# Side-chain substitutions in a minibinder against a bacterial four-helix bundle

A phenylalanine on one helix of the target, a bacterial four-helix bundle protein, presents a broad nonpolar ring to the binder. A second phenylalanine and a histidine extend this aromatic patch, and polar and charged residues border it. The binder is a 70-residue miniprotein with three helices. All structures and binding effects described here are predicted by computation and have not been measured in a laboratory.

Target sequence: MEETDLFRVFNDLAKEAWDLTLAWPALAQDILGKQFVRAIDSVGANLVGGDGRYSDAEALHFFEFARGSARESAFWIRQAVQRSLIVPQQADQMLKRIESGQKMLNSLINYRRRTKNKGIVRETVSIYRLGTLSHLAPSAPRLAPGASFQISHGGDL

Starting binder sequence: MKKTAKERHADFFDFKYKLNKTNYPDLPEQIELFYQAKEAVKEVPEEDADEFFEAFMKNLPELVREAKSQ

In silico complex, binder last:
Amino acid sequence: MEETDLFRVFNDLAKEAWDLTLAWPALAQDILGKQFVRAIDSVGANLVGGDGRYSDAEALHFFEFARGSARESAFWIRQAVQRSLIVPQQADQMLKRIESGQKMLNSLINYRRRTKNKGIVRETVSIYRLGTLSHLAPSAPRLAPGASFQISHGGDL
Amino acid sequence: MKKTAKERHADFFDFKYKLNKTNYPDLPEQIELFYQAKEAVKEVPEEDADEFFEAFMKNLPELVREAKSQ
Repeated sequence: MEETDLFRVFNDLAKEAWDLTLAWPALAQDILGKQFVRAIDSVGANLVGGDGRYSDAEALHFFEFARGSARESAFWIRQAVQRSLIVPQQADQMLKRIESGQKMLNSLINYRRRTKNKGIVRETVSIYRLGTLSHLAPSAPRLAPGASFQISHGGDL
Repeated sequence: MKKTAKERHADFFDFKYKLNKTNYPDLPEQIELFYQAKEAVKEVPEEDADEFFEAFMKNLPELVREAKSQ
């Protein structure tokens, strides 16, 4: 994983995000910098997680989390531009690199989905019988059928 | 030496728990949900482990929202 173009894109961005945010005023570091650096670092962490000793199901969820963290990092770059913390030319360059990494990541996700044996799993998709499973985690809220696990922009993991 | 589905899913949830605890200590709902999922999947019958895993993952955003409203 660490030698792939996909990982190198986000690892290089993580180094730049760190150096960039260190120059920001203390308020900007505390509010925007922490979230931006954490979002970028979470991309790499989830890519490494997905390369671990897991089945395709776990690997796919790791890569989907990585994709959500990439979207979040793009959101924080745009917020930083609005607050004049990043010059627009540098922000545009970083956003284009994130977009390139997102395309690679989407291709990886799509490839992994096509190689899964899903025929039998479709009938077990009656997983919406979640009432039984939520009893196994009593401190958690009840599971809702049809909820998406896709990470939206801002504050999501 | 080969891990069961339950063991792999527990390892996945533990990885996410630790990652969230380190990187997002200010989001306790997500940290707790991954910890609870790690413990819960250990008690699920092996034949139901994949169903539990996918159900939790598909519903995670809703579970976070509901936990925050408590």

In the starting model, binder Phe12, Phe15 and Lys16 in helix 1, with Phe53, Met57 and Leu60 in helix 3, cover the patch formed by target His61, Phe62 and Phe65. Binder Arg8 and His9 engage target Glu58, while binder Asn23, Tyr24 and Asp26 meet target Arg38. Each candidate carries substitutions in the binder and is compared with the parent sequence, the best design up to that point.

## 1. Gln36 to Ile and Lys58 to Glu

Gln36 to Ile in helix 2, with Lys58 to Glu in helix 3, produces a large predicted loss. In the parent, Gln36 has no persistent contact and Lys58 only grazes target Phe149. The candidate cannot be placed reliably on the target, and these sparse contacts do not explain why.

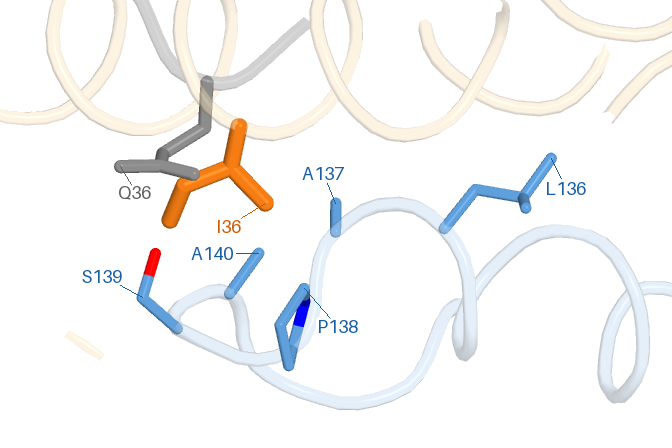
Gln36 to Ile near target Leu136, Ala137 and Pro138, overlaid on the parent pose, with the old side chain gray, the new one orange and target residues blue. Here and below, any dashes link polar atoms that lie close in one sampled model; some don't hold up in repeat predictions, and the text doesn't count them.

## 2. Phe15 to Trp and Ala67 to Gly

Phe15 to Trp in helix 1 and Ala67 to Gly in helix 3 are together clearly disfavored by the calculation. Phe15 rests against target Gly49 and Phe62. Tryptophan keeps these partners and adds target Ala45 as the binder moves. Position 67 stays clear of the target. The larger ring may fit less well, or glycine may weaken the helix.

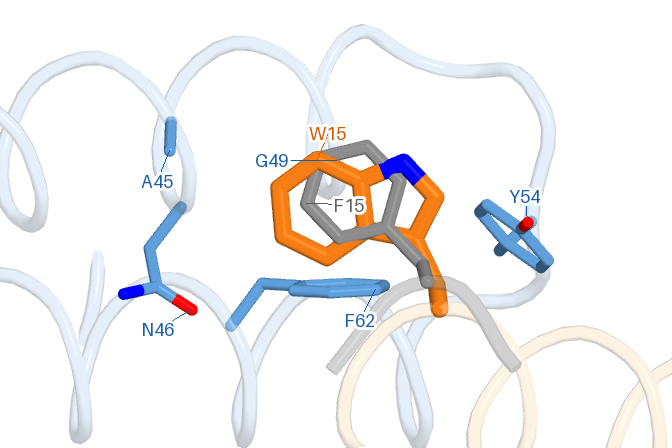
Phe15 to Trp beside target Ala45, Gly49 and Phe62.

## 3. Lys16 to Gln and Asn23 to Tyr

Lys16 to Gln and Asn23 to Tyr, both in helix 1, give a large predicted gain. Gln16 preserves the hydrogen bond to target Asn46 and the contact with target Phe65, but leaves Phe62. Tyr23 retains the backbone hydrogen bond to target Arg38 and trades a hydrogen bond to target Ser42 for packing against Arg38 and Asp41.

The binder also adjusts its position: its Tyr24 hydrogen-bonds to target Glu72, its Phe34 reaches target Phe65, and its Gln30 leaves target Leu157. A neutral amide plausibly costs less to bury than lysine, and an aromatic ring suits the flat face of arginine, but neither substitution can be credited alone. Both enter the parent sequence.

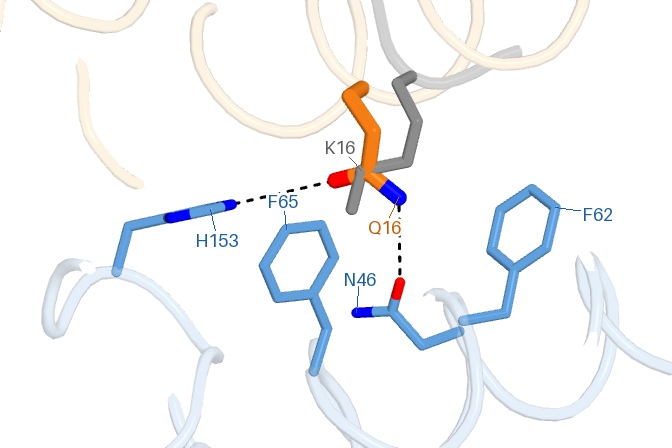
Lys16 to Gln among target Asn46, Phe62 and Phe65.

## 4. Gln16 to Tyr and Asn20 to Thr

For Gln16 to Tyr with Asn20 to Thr, both in helix 1, the predicted effect is strongly negative. Tyr16 still hydrogen-bonds to target Asn46 and touches Phe65, and it adds packing against Asn46 and target Phe62. Position 20 remains unengaged. The binder adopts a different orientation, however, which suggests that the ring does not fit the original arrangement.

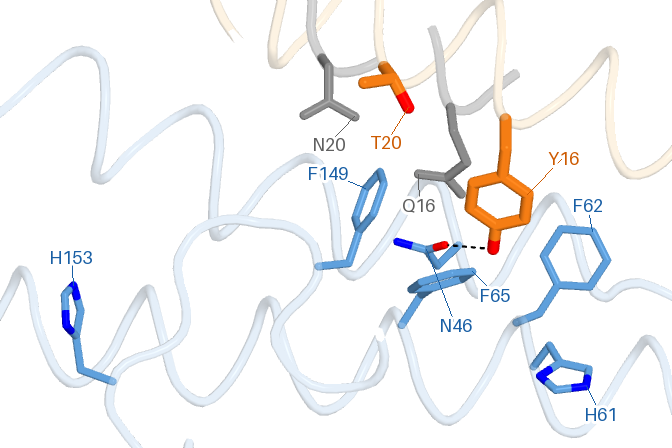
Gln16 to Tyr and Asn20 to Thr, shown with target Asn46, His61, Phe62 and Phe65.

## 5. Glu51 to Gly

Glu51 to Gly in helix 3 leaves the prediction essentially unchanged. Glutamate hydrogen-bonds to the backbone of target Arg129 and lies against Arg129 and Leu130. Glycine gives up these contacts, so they appear to contribute little. The parent sequence is retained.

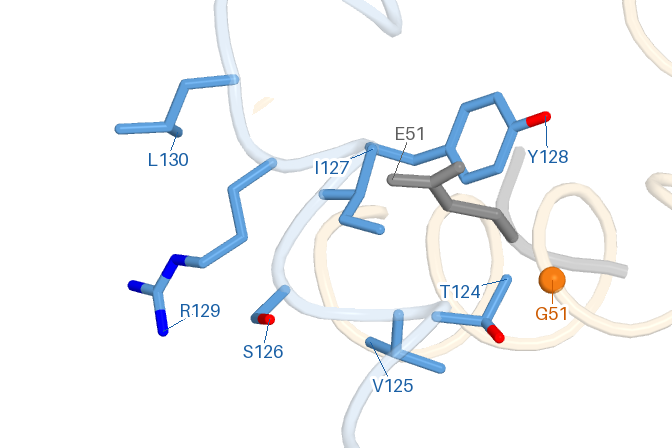
Glu51 to Gly near target Tyr128, Arg129 and Leu130.

## 6. Gln16 to Trp and Leu60 to Phe

The calculation strongly disfavors Gln16 to Trp in helix 1 combined with Leu60 to Phe in helix 3. In the parent, Gln16 links target Asn46 and Phe65, and Leu60 brushes that same phenylalanine. No dependable binding geometry emerges for the candidate. Enlarging both side chains may overcrowd the space around Phe65.

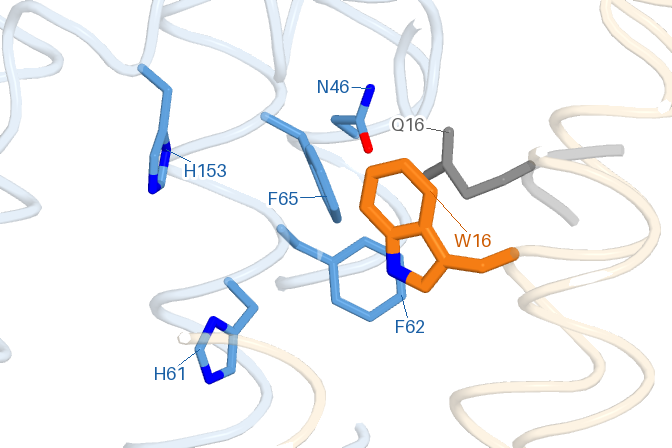
Gln16 to Trp with target Asn46, His61, Phe62 and Phe65.

## 7. Asp26 to Leu and Glu54 to Phe

Asp26 to Leu, in the loop after helix 1, and Glu54 to Phe, in helix 3, bring a large predicted loss. Asp26 forms a salt bridge with target Arg38, while Glu54 forms one with target Lys116 and hydrogen-bonds to target His61. The nonpolar replacements can make none of these bonds, and the candidate's placement is uncertain. Hydrophobic groups may be a poor match for these polar surroundings, though either substitution could dominate.

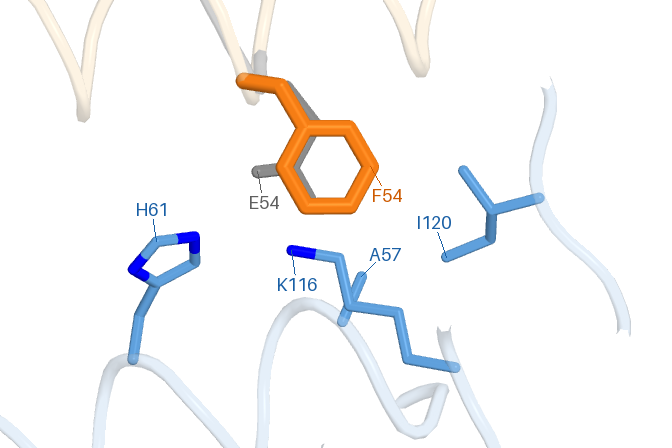
Glu54 to Phe near target His61, Lys116 and Ile120, overlaid on the parent pose.

## 8. Val44 to Ala

Val44 to Ala, in the loop before helix 3, has a neutral predicted effect. Neither side chain holds a contact with the target. A small rearrangement brings binder Asp48 and Phe52 against target Arg129, with Asp48 forming a salt bridge, but this yields no net benefit and the substitution is dropped.

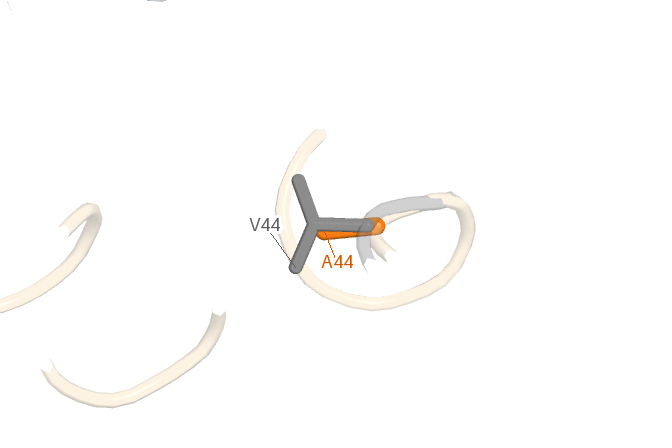
Val44 to Ala, with the parent laid onto the new pose and no target residue close enough to draw.

## 9. Pro45 to Val and Pro61 to Trp

With Pro45 to Val in the loop before helix 3 and Pro61 to Trp within that helix, the predicted loss is large. Neither proline consistently touches the target in the parent, so contacts do not explain why the candidate lacks a well-defined docking position. Proline restricts the backbone, and these residues may help set the binder's shape.

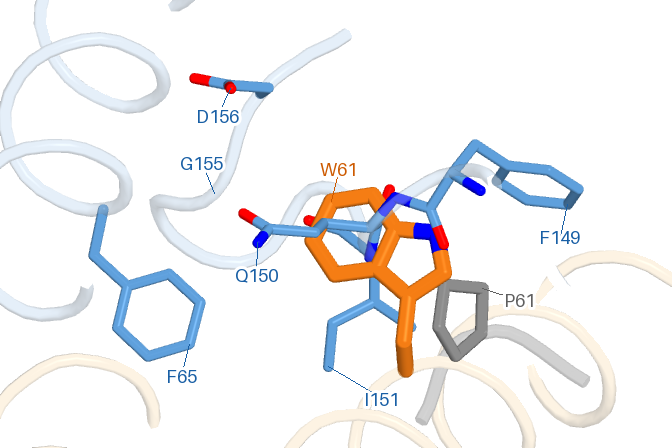
Pro61 to Trp near target Phe65, Phe149 and Ile151, overlaid on the parent pose.

## 10. His9 to Tyr and Asn59 to Gln

His9 to Tyr in helix 1, paired with Asn59 to Gln in helix 3, is heavily disfavored by the calculation. His9 hydrogen-bonds to target Glu58, whereas tyrosine only leans against it. Gln59 reaches target Arg129 from a previously unengaged position, and binder Val44 and Asp48 meet target Tyr128. These additions apparently fail to compensate, and the lost bond to Glu58 is a plausible cause.

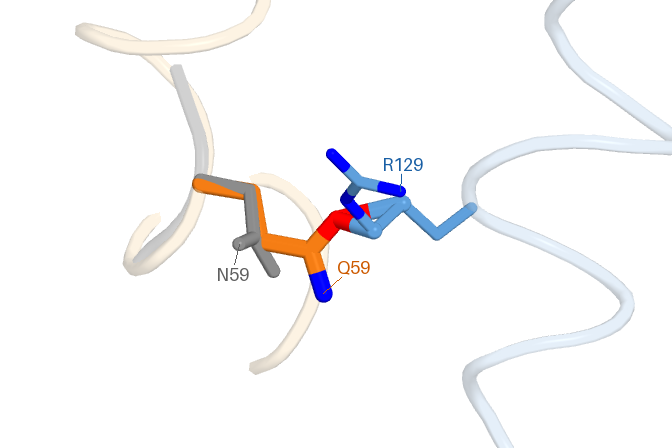
Asn59 to Gln beside target Arg129, with the parent laid onto the new pose.

## 11. Leu27 to Asn

Leu27 to Asn, in the loop after helix 1, yields a clear predicted gain. Neither residue maintains a target contact, so the effect is probably indirect, perhaps through the loop conformations that asparagine allows. Binder Leu19 now meets target Asn46, and binder Tyr23 and Tyr24 settle against target Ser42. Target Arg38 loses its backbone hydrogen bond with Tyr23, its contact with Tyr24 and its salt bridge with binder Asp26, so these appear dispensable. Asn27 joins the parent sequence.

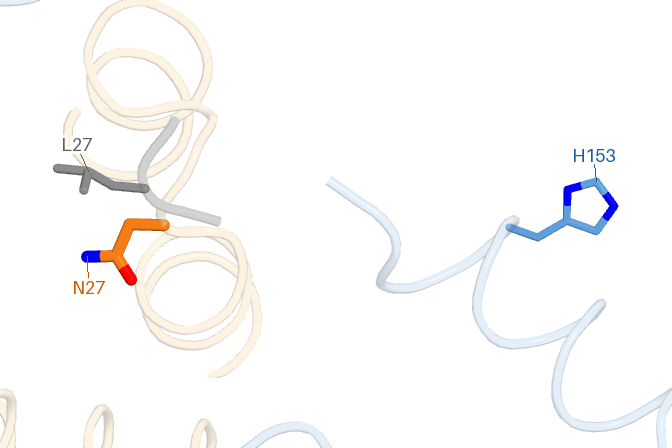
Leu27 to Asn near target His153.

## 12. Gln16 to Phe and Phe52 to Ile

The predicted effect of Gln16 to Phe in helix 1 with Phe52 to Ile in helix 3 is sharply negative. Phenylalanine cannot reproduce the hydrogen bond from Gln16 to target Asn46, and isoleucine replaces a ring that lies against target Tyr128 and Leu133. The modelled complex is too uncertain to assign new contacts. Tyr, Trp and Phe at position 16 all accompany large losses, suggesting limited room, although each comes with another substitution.

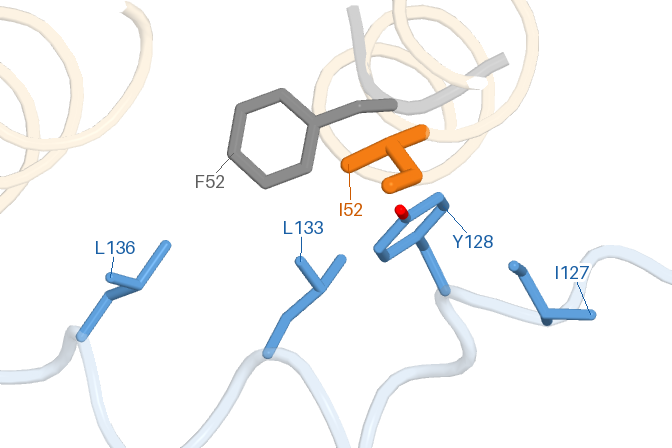
Phe52 to Ile near target Tyr128, Leu133 and Leu136, overlaid on the parent pose.

## 13. Asp11 to Ser and Gln36 to Leu

Asp11 to Ser in helix 1 and Gln36 to Leu in helix 2 make no appreciable predicted difference. Aspartate only skims target Tyr54, while serine hydrogen-bonds to it and sits against it. Position 36 exchanges packing with target Leu136 for a faint contact with target Ile151, and binder Phe56 and Asn59 leave target Leu136 and Leu133, respectively. These changes may cancel or may each matter little. Neither substitution is kept.

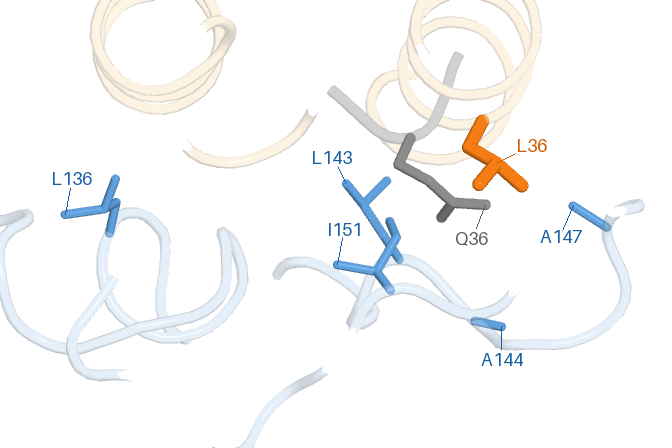
Gln36 to Leu among target Leu136, Leu143 and Ile151.

## 14. Leu19 to Phe and Lys21 to Phe

Leu19 to Phe and Lys21 to Phe, both in helix 1, result in a large predicted loss. Leu19 fits against target Ala45 and Asn46, but Phe19 holds neither contact, and position 21 is unengaged before and after. Binder Phe15 also loses target Ala45, and binder Tyr23 and Tyr24 lose target Ser42. This pattern suggests that the ring at position 19 is too bulky for helix 1 to sit closely.

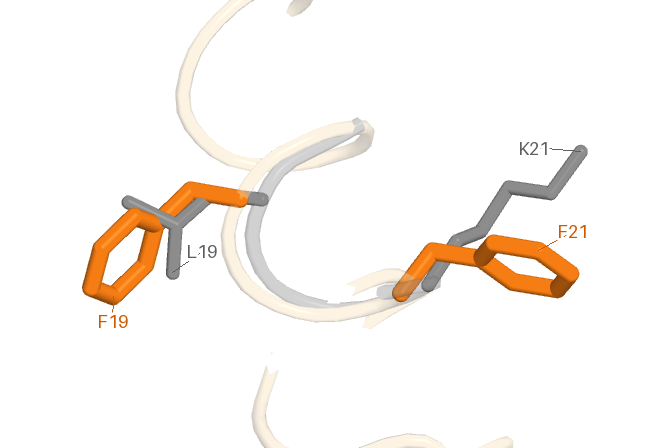
Leu19 to Phe and Lys21 to Phe, with the parent laid onto the new pose and no target residue within drawing range.

## 15. Phe56 to Tyr

Phe56 to Tyr in helix 3 is neither favored nor disfavored by the calculation. The ring moves from target Leu136 to Leu133. Binder Leu33 and Gln36 also release Leu136, and binder Leu19 separates from target Asn46. The added hydroxyl finds no hydrogen-bond partner on the target and seems merely tolerated. The parent keeps Phe56.

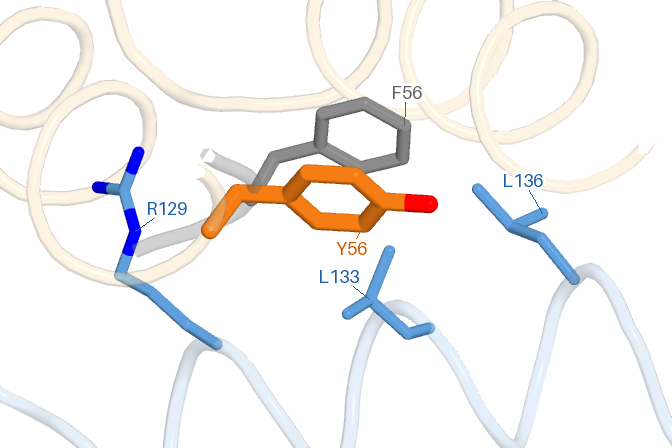
Phe56 to Tyr beside target Arg129, Leu133 and Leu136.

## 16. Glu54 to Met

Glu54 to Met in helix 3 gives a clear predicted loss. The hydrogen bond to target His61 and the salt bridge to target Lys116 give way to a marginal contact with target Ile120. Binder His9 and Phe12 gain contacts with target Glu58 and Tyr54, respectively, while others with target Tyr128 and Leu136 disappear. As with phenylalanine, a long nonpolar side chain seems ill suited to this polar spot.

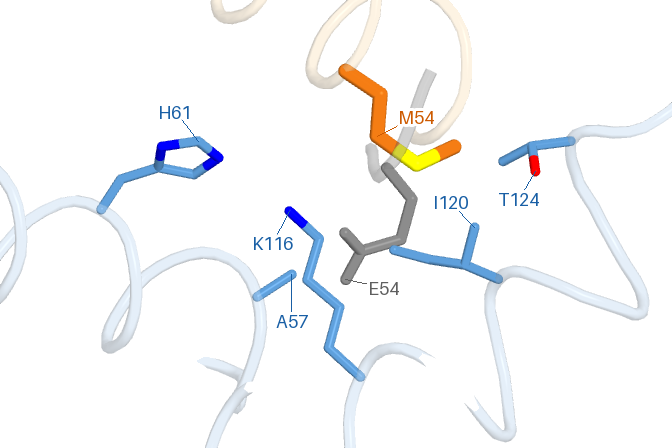
Glu54 to Met near target His61, Lys116 and Ile120.

## 17. Phe52 to Lys and Ala55 to Trp

Phe52 to Lys and Ala55 to Trp, both in helix 3, are clearly favored by the calculation. In the parent, both positions touch target Tyr128, and Phe52 also touches target Leu133. Neither new residue has a lasting target contact. Binder Asp48 also leaves Tyr128, and binder Leu33 and Gln36 leave target Leu136. The contacts do not explain the gain, although they suggest that this stretch of the target is unnecessary. Both substitutions are carried forward.

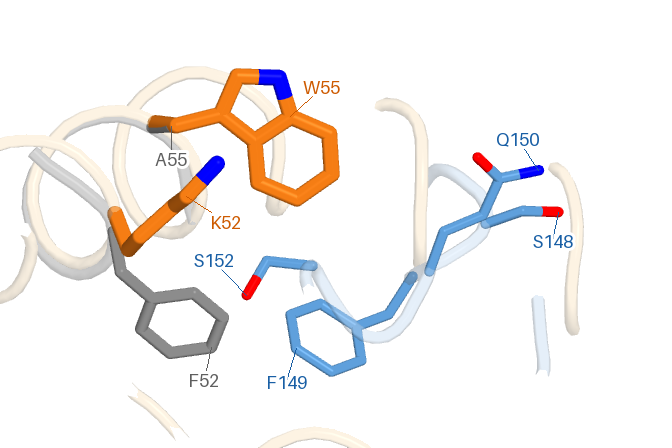
Phe52 to Lys and Ala55 to Trp with target Ser148, Phe149 and Gln150, the parent being laid onto the new pose.

## 18. Arg8 to Pro

For Arg8 to Pro in helix 1, the predicted effect is strongly negative. Arginine forms a salt bridge with target Glu58 and lies against both Glu58 and target Tyr54. Proline keeps only a packing contact with Glu58, and the binder docks differently. The loss probably reflects the missing charge pair, distortion of the helix by proline, or both.

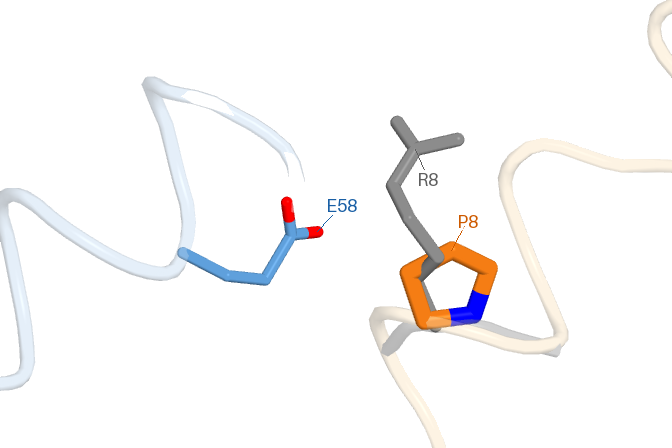
Arg8 to Pro beside target Glu58, with the parent laid onto the new pose.

## 19. Glu54 to Thr

Glu54 to Thr in helix 3 produces no meaningful predicted change and is not adopted. In this parent, glutamate hydrogen-bonds to target His61 but no longer pairs with target Lys116. Threonine makes no regular target contact. Elsewhere, binder Phe12 gains contact with target Tyr54 as binder Asp11 loses it, and binder Leu33 reaches target Leu143. The His61 bond therefore seems optional. The loss with methionine may instead reflect its nonpolar bulk or the salt bridge present in that earlier parent.

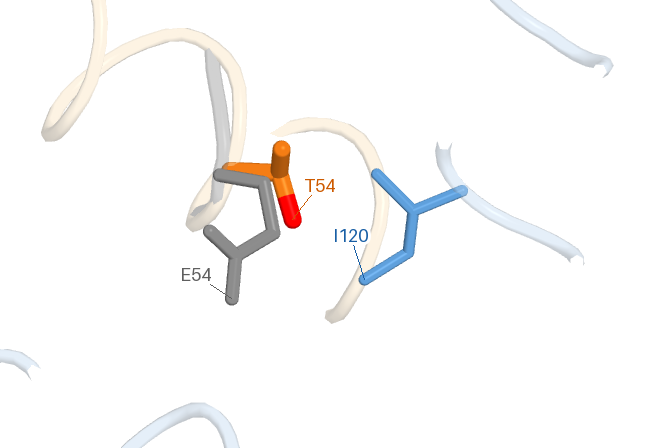
Glu54 to Thr near target Ile120, with the parent laid onto the new pose.

## Final design and target preferences

The best design is candidate 17, which carries Lys16 to Gln, Asn23 to Tyr, Leu27 to Asn, Phe52 to Lys and Ala55 to Trp. It shows a large predicted gain over the starting binder, and its interface is modelled with confidence.

Final binder sequence: MKKTAKERHADFFDFQYKLNKTYYPDNPEQIELFYQAKEAVKEVPEEDADEKFEWFMKNLPELVREAKSQ

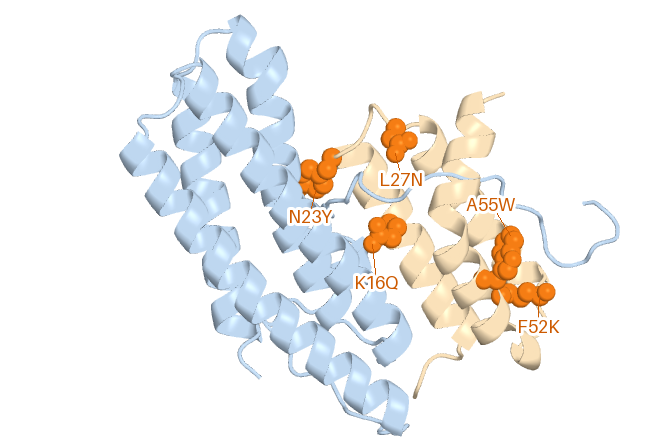
The final complex, with the target pale blue, the binder pale orange and the side chains that differ from the start as orange spheres.

The predictions favor a nonpolar core over target His61, Phe62 and Phe65, supplied by binder Phe12, Phe15, Phe34, Phe53 and Met57. Of these, only Phe15 is varied, so the roles of the others are inferred from contacts. Beside this core, the preferred designs have a slender, neutral glutamine at binder position 16 to hydrogen-bond with target Asn46, and leucine at 19 against target Ala45 and Asn46.

At one end of the site, the predictions favor a positive side chain at binder position 8 and a hydrogen-bonding histidine at 9 for target Glu58. At the other, they favor binder Tyr23 over target Arg38, Asp41 and Ser42, with binder Tyr24 hydrogen-bonding to target Ser69 and Glu72, and asparagine at loop position 27. Binder position 54 accepts polar glutamate or threonine. Lys52 and Trp55 in the binder are favored as a pair, for reasons that remain unclear.

The calculations argue against proline at binder position 8 and large nonpolar residues at 54. With less certainty, because the substitutions come in pairs, they also argue against aromatic residues at 16 and 19, tryptophan at 15, and replacing both Pro45 and Pro61. Added contacts with target Tyr128 and Arg129 bring no evident predicted benefit.